# Mutating a minibinder against an archaeal ArsR-family transcriptional regulator

The target was an archaeal transcriptional regulator of the ArsR family.

Target sequence: MSENMCGSETFDGIPEVPDEVGGMVERAGGIDKIVRGLPSEDVLTEKCQIFAALSSSVRLRIMYILAGADLCPSAIKVLTGMSESRISYHLDILEGAGLVKHGPWRRWRIYSLTEEGRAFMYASERSDANAI

Starting minibinder: MPEVPAETLISAFEEAIKRLPGLDPALIEQGYRVLERIKKSPGGRATLAEFADALFEESDDEYSEQIDRIWREMQRELRRQ

Here is the predicted structure of the unmutated complex.
């Protein structure tokens, strides 16, 4: 990675940056350490899938509902006013992104947030609390 | 699922509507309108979920069962490739 720039200066010699930026990179441990901290392409793709799943107001509403209680699809239908087919579609998207899961409870299929889903909701609530 | 060219989504949609009897022609027309918009967008690419989200949003709720069937059949088509 760091040696793929043919005929160009490395980051240490990157034109157009002040010397203090070069010093900041050196205090961070140099370019190689910064690059080693980058996630893999697989991790980036997984995160993009999560954000795509959350970029829907309908799916966010379902996430907030499930943050309050573990529920079957019929209860989610009542709370949202949406058809079961629309709820099923959105739950499949959220489940595929690893944000919700389902399991049996008595005679019902119950959906709940995964640990990762709860973490995203917690971060979202902190952002809302900090807004003016 | 990754972004694919609009032509790939169109092919999967056409296979899905061939296999699903009883689809309302108005819904099929709406599906083509969404696909044409994707084709004309910058890059001409989208995910299957982006197509399905648009179709759900832009269609009456009475079509939700048919849209769900289309979406699932398109998933199967795209996995065969």
């Amino acid at each position: 990675m760091s040696e793929n720039m043919c005929g160009s200066e490395t980051f240490d010699g990157i034109p157009e940056v002040p010397d203090e930026v070069g010093g900041m990179v050196e205090r961070a441990g140099g370019i190689d350490k910064i690059v080693r901290g980058l996630p893999s392409e697989d991790v980036l793709t997984e995160k993009c899938q999560i954000f795509a799943a959350l970029s829907s107001s309908v799916r966010l509403r379902i996430m907030y509902i499930l943050a309050g209680a573990d529920l079957c699809p019929s209860a989610i239908k009542v709370l949202t006013g949406m058809s079961e087919s629309r709820i099923s579609y959105h739950l499949d998207i959220l489940e595929g992104a690893g944000l919700v899961k389902h399991g049996p409870w008595r005679r019902w299929r119950i959906y709940s947030l995964t640990e990762e889903g709860r973490a995203f909701m917690y971060a979202s609530e902190r952002s809302d609390a900090n807004a003016i | 699922m990754p972004e694919v060219p609009a032509e790939t989504l169109i092919s999967a949609f056409e296979e899905a509507i061939k296999r699903l009897p009883g689809l309302d022609p108005a819904l099929i027309e709406q599906g083509y309108r969404v696909l044409e918009r994707i084709k004309k967008s910058p890059g001409g690419r989208a995910t299957l979920a982006e197509f399905a989200d648009a179709l759900f949003e832009e269609s009456d709720d009475e079509y939700s069962e048919q849209i769900d069937r289309i979406w699932r059949e398109m998933q199967r088509e795209l996995r065969r490739q």

All the structures and effects on binding described here came from computation, not experiment.

## Candidate 1: S64→Y

The starting design served as the first baseline. Its S64, in helix 4, hydrogen-bonded to S83 in a loop of the target. With tyrosine there, predicted affinity fell sharply, and the binder could no longer be placed reliably. The likely trouble was size, since an aromatic ring needs far more room than a serine hydroxyl.

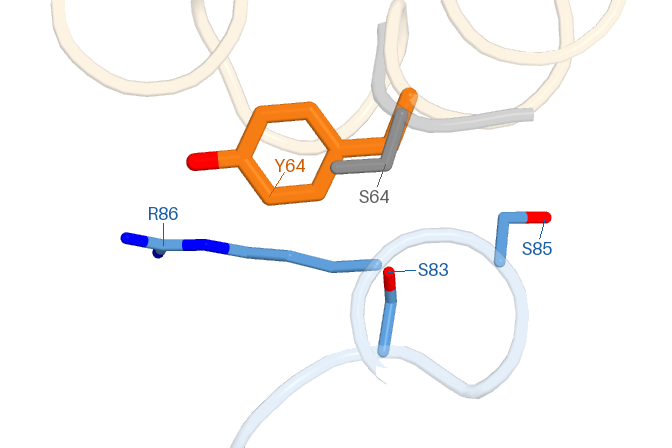
S64→Y near target S83, S85 and R86, with the old side chain in gray, the new one in orange and the target's residues in blue. In every panel, a dashed line is a polar contact in that particular model; only those that persist from model to model count as bonds in the text.

## Candidate 2: A52→G, F56→Y, E57→Q

All three mutations lay in binder helix 3. A52 rested on target Y89, F56 lay against target R86 and Y89, and E57 formed a salt bridge with R86. The candidate underperformed badly in silico and had no dependable binding mode. Losing a methyl group, adding a ring hydroxyl and neutralizing an acid could each have contributed.

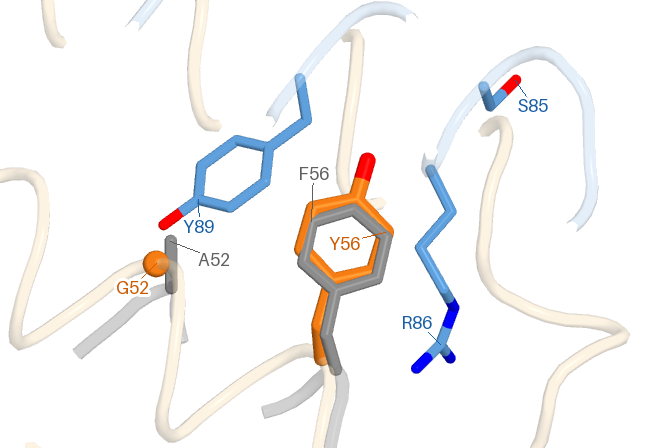
F56→Y and A52→G, shown with target S85, R86 and Y89.

## Candidate 3: D53→N, F56→Y, E65→A

Binder D53 paired with target R59 and both packed against and hydrogen-bonded to target Y89. F56 covered R86 and Y89, while binder E65 only grazed target S85. Predicted binding was much weaker, and the arrangement of the complex became uncertain. Asparagine cannot supply the charge that paired with R59, but the accompanying mutations prevented a firm attribution.

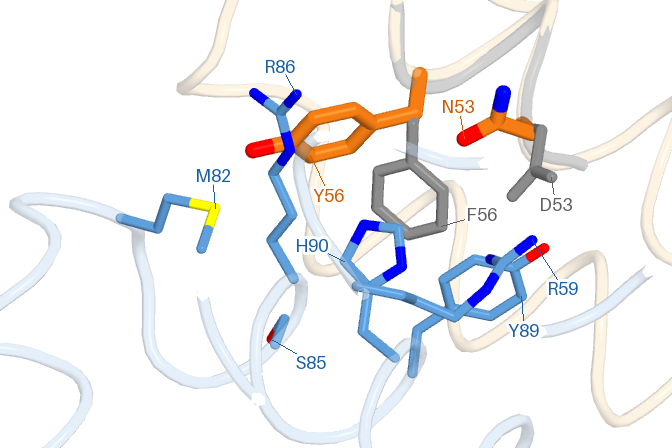
D53→N and F56→Y laid onto the baseline's pose, beside target R59, M82, S85, R86, Y89 and H90.

## Candidate 4: A49→T, S64→A

Binder A49, in helix 3, made a backbone hydrogen bond with target Y89, and S64 had its hydrogen bond to target S83. Predicted affinity increased, and both mutations entered the baseline.

T49 kept the backbone bond and added packing against target I93, a plausible use of threonine's methyl group. A64 only brushed target S83, S85 and R86, but binder D61 gained a hydrogen bond to the backbone of S83. The serine's bond was evidently dispensable in this combination, although either mutation could have driven the gain.

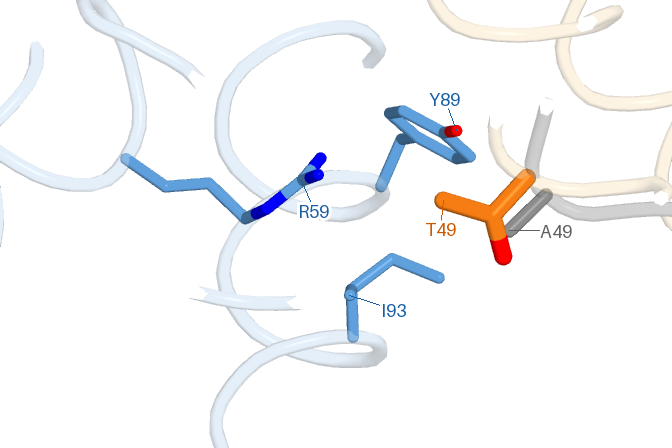
A49→T, with target R59, Y89 and I93.

## Candidate 5: M1→V, T49→E

M1, at the binder's amino terminus, made glancing contact with target Q49, and T49 engaged target Y89 and I93. Predicted affinity decreased, so the baseline stood. V1 had no persistent partner, while E49 retained both the backbone bond and the packing. The contacts did not explain the decline, though a carboxylate may be a poorer neighbor for the nonpolar I93.

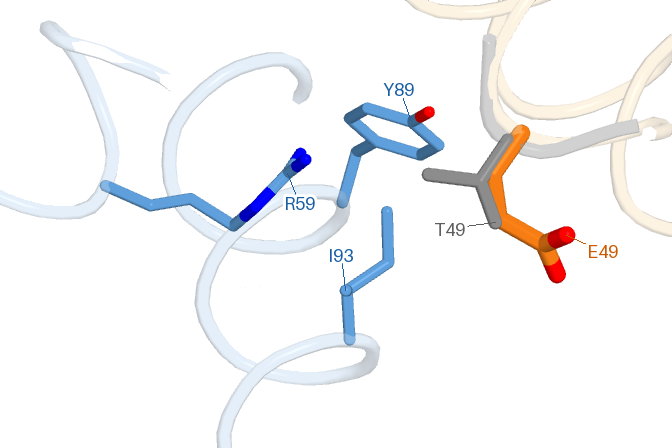
T49→E beside target R59, Y89 and I93.

## Candidate 6: R72→G

In binder helix 4, R72 formed a salt bridge with target D92. Replacing it with glycine made predicted binding far weaker and left no trustworthy model of the complex. This single mutation removed a charge pair and also put a poor helix former into a helix, so the cost could have been electrostatic, structural or both.

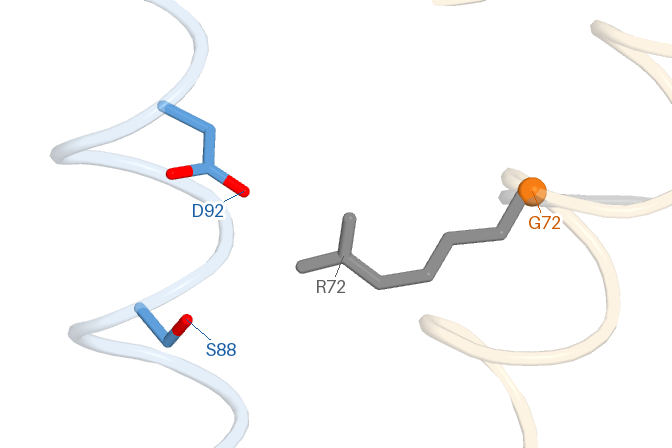
R72→G superimposed on the baseline's pose, with target S88 and D92.

## Candidate 7: A52→I

Binder A52 offered only a methyl group to target Y89. The isoleucine variant outperformed the baseline in silico and replaced it.

I52 lay against the same tyrosine, and its larger hydrocarbon side chain probably covered the ring more fully. Nearby contacts shifted too: binder F56 gained a backbone hydrogen bond with target R86, while D53 lost its backbone bond with Y89 and E57 lost its salt bridge with R86. Better nonpolar packing apparently outweighed those losses.

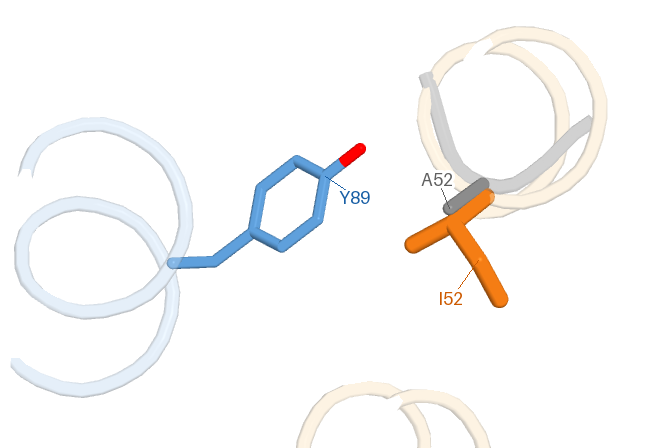
A52→I against target Y89.

## Candidate 8: F56→Y, A64→Q, E65→L

Binder F56 now combined its packing on target R86 and Y89 with the backbone bond to R86. A64 sat lightly against target S83, S85 and R86, and E65 skimmed S85. Predicted affinity fell steeply, with no well-defined docking. Glutamine may have crowded position 64, as tyrosine seemed to, but the other two mutations could also have been responsible.

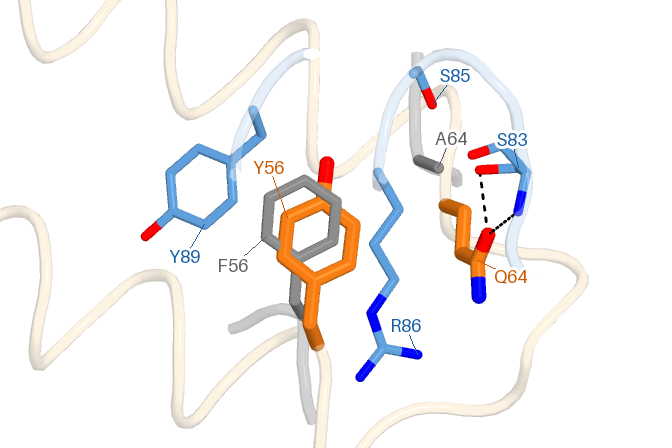
F56→Y and A64→Q among target S83, S85, R86 and Y89.

## Candidate 9: F56→H, A64→R

This pair altered the binder's ring on target R86 and Y89 and its alanine beside target S83, S85 and R86. The candidate underperformed by a wide margin in silico, and its position on the target was unresolved. Histidine is smaller and more polar than phenylalanine, while arginine would bring bulk and positive charge close to R86. Either could have disrupted the fit.

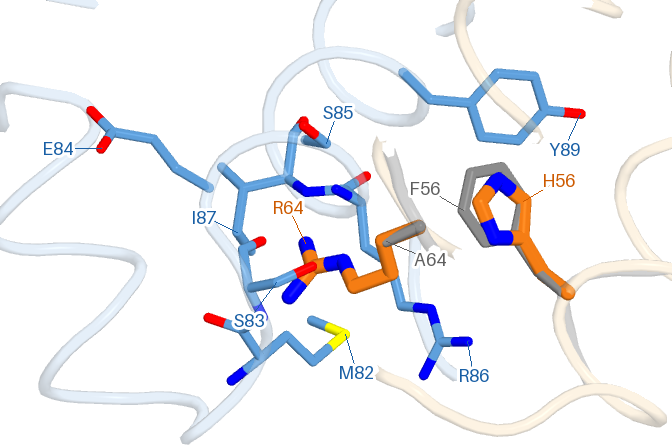
F56→H and A64→R overlaid on the baseline's pose, with target M82, S83, E84, S85, R86, I87 and Y89.

## Candidate 10: D53→F, A64→L, E65→K

Binder D53 held a salt bridge to target R59 and a hydrogen bond to target Y89, whereas A64 and E65 made only light contact around target S85. Predicted affinity decreased greatly, and no credible complex emerged. Phenylalanine could make neither of the aspartate's polar bonds, and leucine again enlarged position 64. The effect of reversing the charge at 65 could not be separated from these.

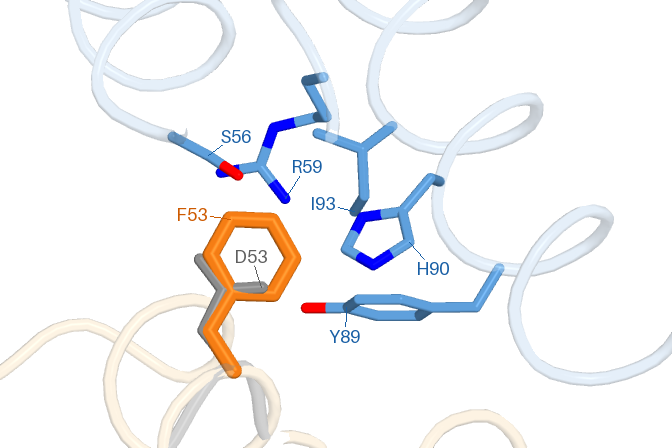
D53→F placed on the baseline's pose, near target S56, R59, Y89, H90 and I93.

## Candidate 11: T8→S, T49→N, W71→Y

T8, in binder helix 1, had no lasting contact with the target. T49 engaged target Y89 and I93, and W71, in helix 4, spanned target Y89, D92 and I93. Predicted binding was weaker, and the baseline was kept.

S8 likewise stayed out of the interface. N49 kept the threonine's contacts and added a hydrogen bond to Y89, while binder E57 regained its salt bridge and F56 lost its backbone bond. Y71 reached only Y89, so reduced aromatic coverage was a plausible cause. The new polar contacts were not enough to yield a net gain.

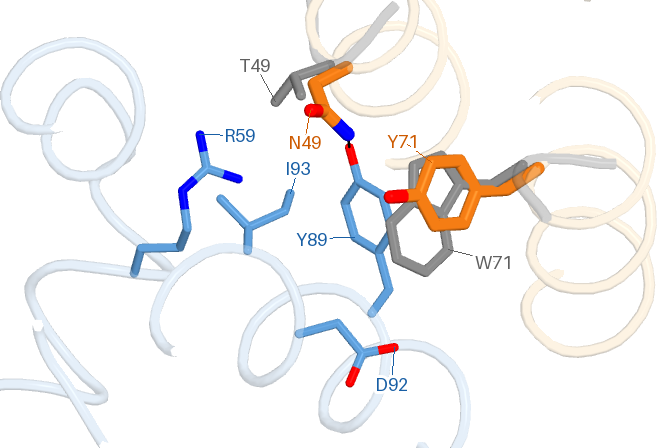
T49→N and W71→Y, with target R59, Y89, D92 and I93.

## Candidate 12: F56→E

Here the binder's phenylalanine on target R86 and Y89 was changed alone. Predicted affinity dropped drastically, and the binder had no settled placement. Although glutamate could in principle pair with R86, this site seemed to need a broad nonpolar face against the arginine and the tyrosine ring.

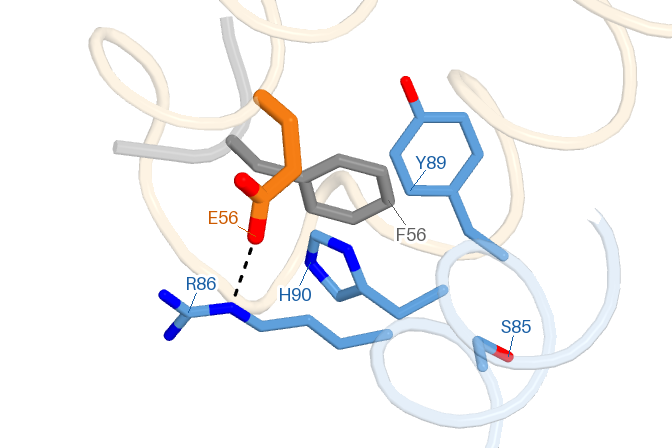
F56→E in the neighborhood of target S85, R86, Y89 and H90.

## Candidate 13: D61→E

D61, in binder helix 4, hydrogen-bonded to both the backbone and side chain of target S83 and formed a salt bridge with target R86. Predicted affinity was essentially unchanged, and the baseline retained aspartate. E61 preserved all those interactions and added some packing on S83. The carboxylate apparently did the same job from either length of side chain.

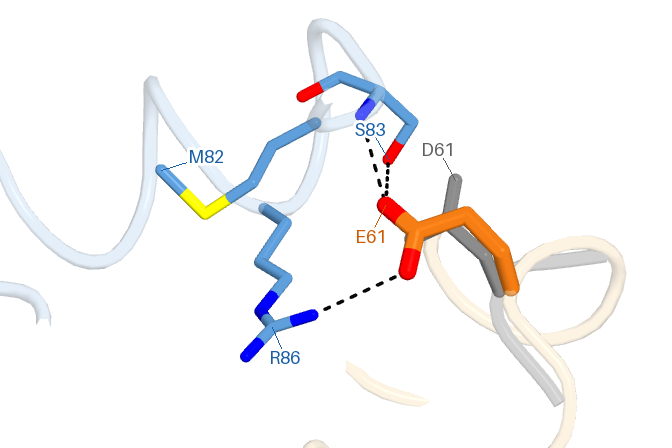
D61→E beside target M82, S83 and R86.

## Candidate 14: D53→E, R72→E

Both binder residues made salt bridges, D53 with target R59 and R72 with target D92, and D53 also hydrogen-bonded to target Y89. The candidate underperformed severely in silico, with no reliable bound geometry. Glutamate at 72 would face another acid, making repulsion a likely contributor. Whether position 53 could tolerate a longer acid remained unknown.

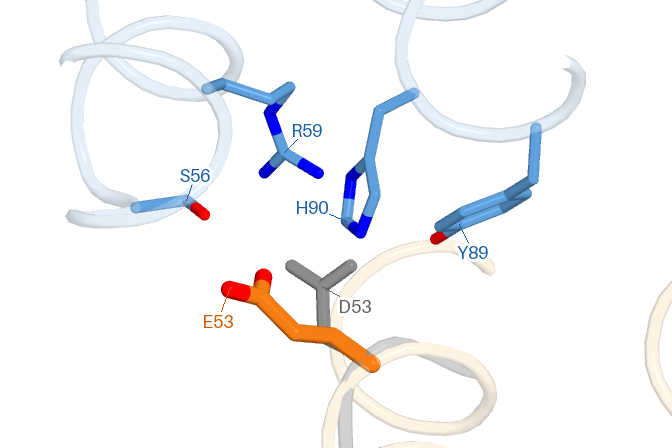
D53→E laid onto the baseline's pose, with target S56, R59, Y89 and H90.

## Candidate 15: F56→Y, R72→V

Binder F56 had its packing on target R86 and Y89 and its backbone bond to R86, and R72 had its charge pair with target D92. Predicted binding was far weaker. In the modelled complex, Y56 still lay against both partners but lacked the backbone bond, and V72 made no sustained contact. The lost salt bridge was a reasonable suspect, given the glycine result, though the tyrosine was not cleared.

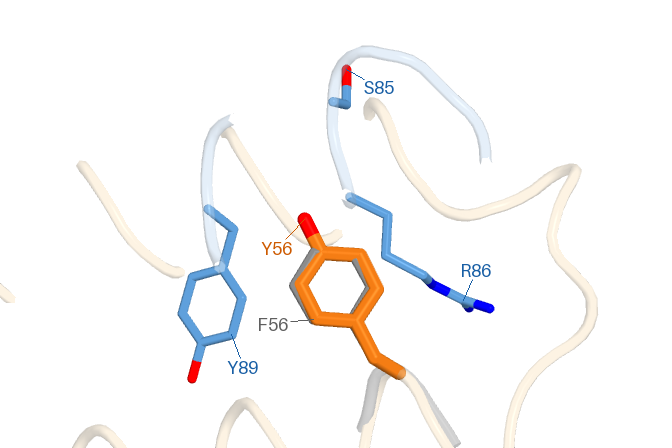
F56→Y, shown with target S85, R86 and Y89.

## Candidate 16: D61→E, E65→D, D68→F

These mutations ran along one face of binder helix 4. D61 bonded to target S83 and R86, E65 just reached target S85, and D68 made marginal contact with S85 and Y89. Predicted affinity rose, and all three were carried into the baseline.

E61 kept the aspartate's bonds and added packing on S83. The shorter D65 hydrogen-bonded to S85, and F68 settled against target S85, S88 and Y89. Elsewhere in the binder, E57 recovered its salt bridge with R86, F56 lost its backbone bond and W71 lost contact with target I93.

Because D61→E alone had been neutral, the gain probably came from position 65, position 68 or both. A ring in place of a barely engaged acid would bury more surface around Y89, but its contribution was not isolated.

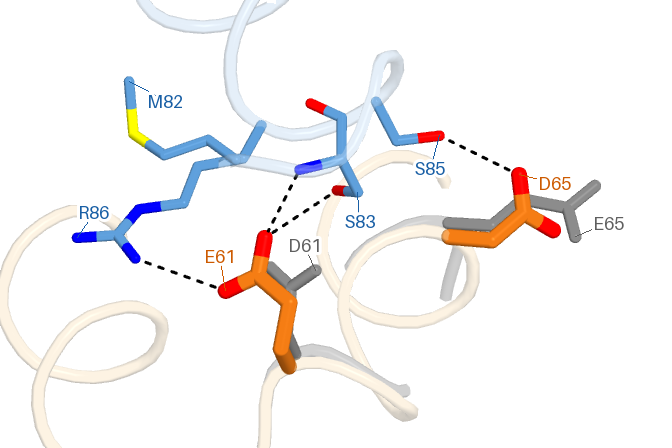
D61→E and E65→D, with target M82, S83, S85 and R86.

## Candidate 17: F56→L, D65→S, W71→I

In the new baseline, F56 lay on target R86 and Y89, D65 bonded to target S85, and W71 rested on target Y89 and D92. Predicted affinity decreased sharply, and the binding mode became uncertain. Both aromatic replacements were still hydrophobic, which suggested that ring size and flatness mattered, although the change at 65 might also have hurt.

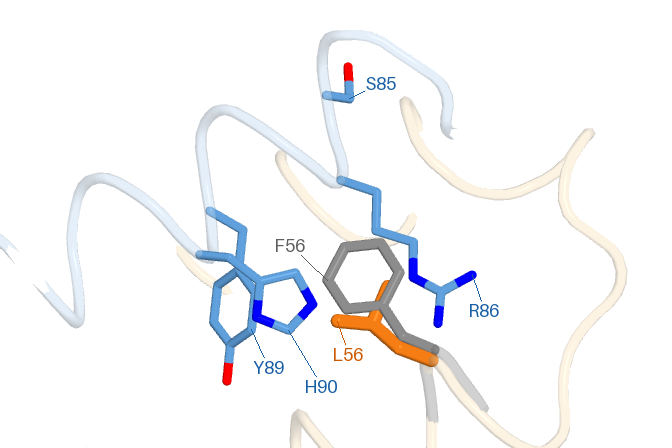
F56→L superimposed on the baseline's pose, near target S85, R86, Y89 and H90.

## Candidate 18: F56→S, D65→K, R72→E

Binder F56 covered target R86 and Y89, D65 bonded to target S85, and R72 by now only grazed target D92. Predicted binding was much weaker, with no convincing placement of the binder. Serine stripped away the ring, and both charge reversals were potentially harmful, so no single cause could be assigned.

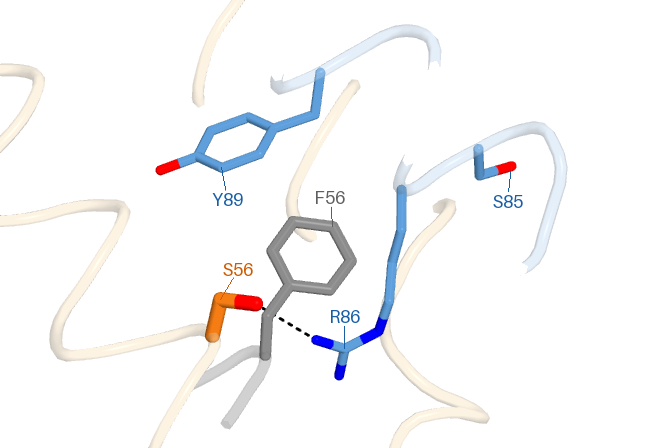
F56→S beside target S85, R86 and Y89.

## Candidate 19: F56→L, E57→K

These adjacent binder residues both engaged target R86, E57 through a salt bridge and F56 through packing that extended to target Y89. The candidate underperformed heavily in silico. L56 touched only Y89, and K57 found no stable partner. Both contacts with R86 had gone, and lysine put a like charge nearby, which together probably accounted for the loss.

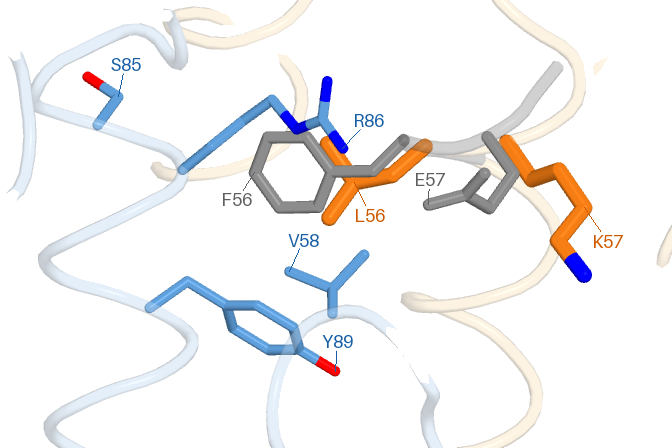
F56→L and E57→K, with target V58, S85, R86 and Y89.

## The final design

Candidate 16 was the best design overall, carrying A49→T, A52→I, D61→E, S64→A, E65→D and D68→F. Its predicted binding was far stronger than that of the starting design, and its interface was modelled with confidence.

Final sequence: MPEVPAETLISAFEEAIKRLPGLDPALIEQGYRVLERIKKSPGGRATLTEFIDALFEESDEEYADQIFRIWREMQRELRRQ

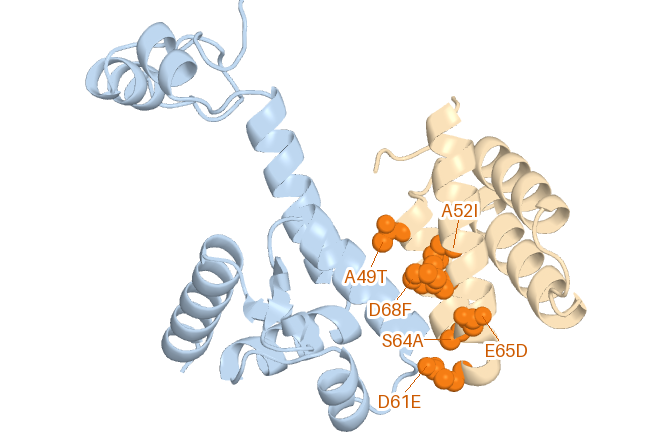
The whole final complex, with the target in pale blue, the binder in pale orange and the side chains that differ from the start as orange spheres.

## What this target wants from a binder

The predictions favored nonpolar packing around target Y89, supplied by binder helices 3 and 4 through I52, F56, F68 and W71. Isoleucine was preferred to alanine at 52, and threonine at 49 extended the packing to target I93. Every candidate that replaced F56 or W71 underperformed in silico, although only F56→E was tested alone.

Around that core, the predictions favored acids facing the target's arginines: binder D53 for R59, and E57 and either acid at 61 for R86. Position 61 also hydrogen-bonded to target S83, and D65 to target S85. Arginine remained the preferred residue at binder position 72, near target D92, even though that contact was slight in the final model.

The predictions argued against enlarging binder position 64 beyond alanine or serine, shrinking the aromatic side chains, or removing or reversing the charges at 53, 57 and 72. Much of that evidence came from combined mutations, so it spoke more firmly for the overall pattern than for each individual residue.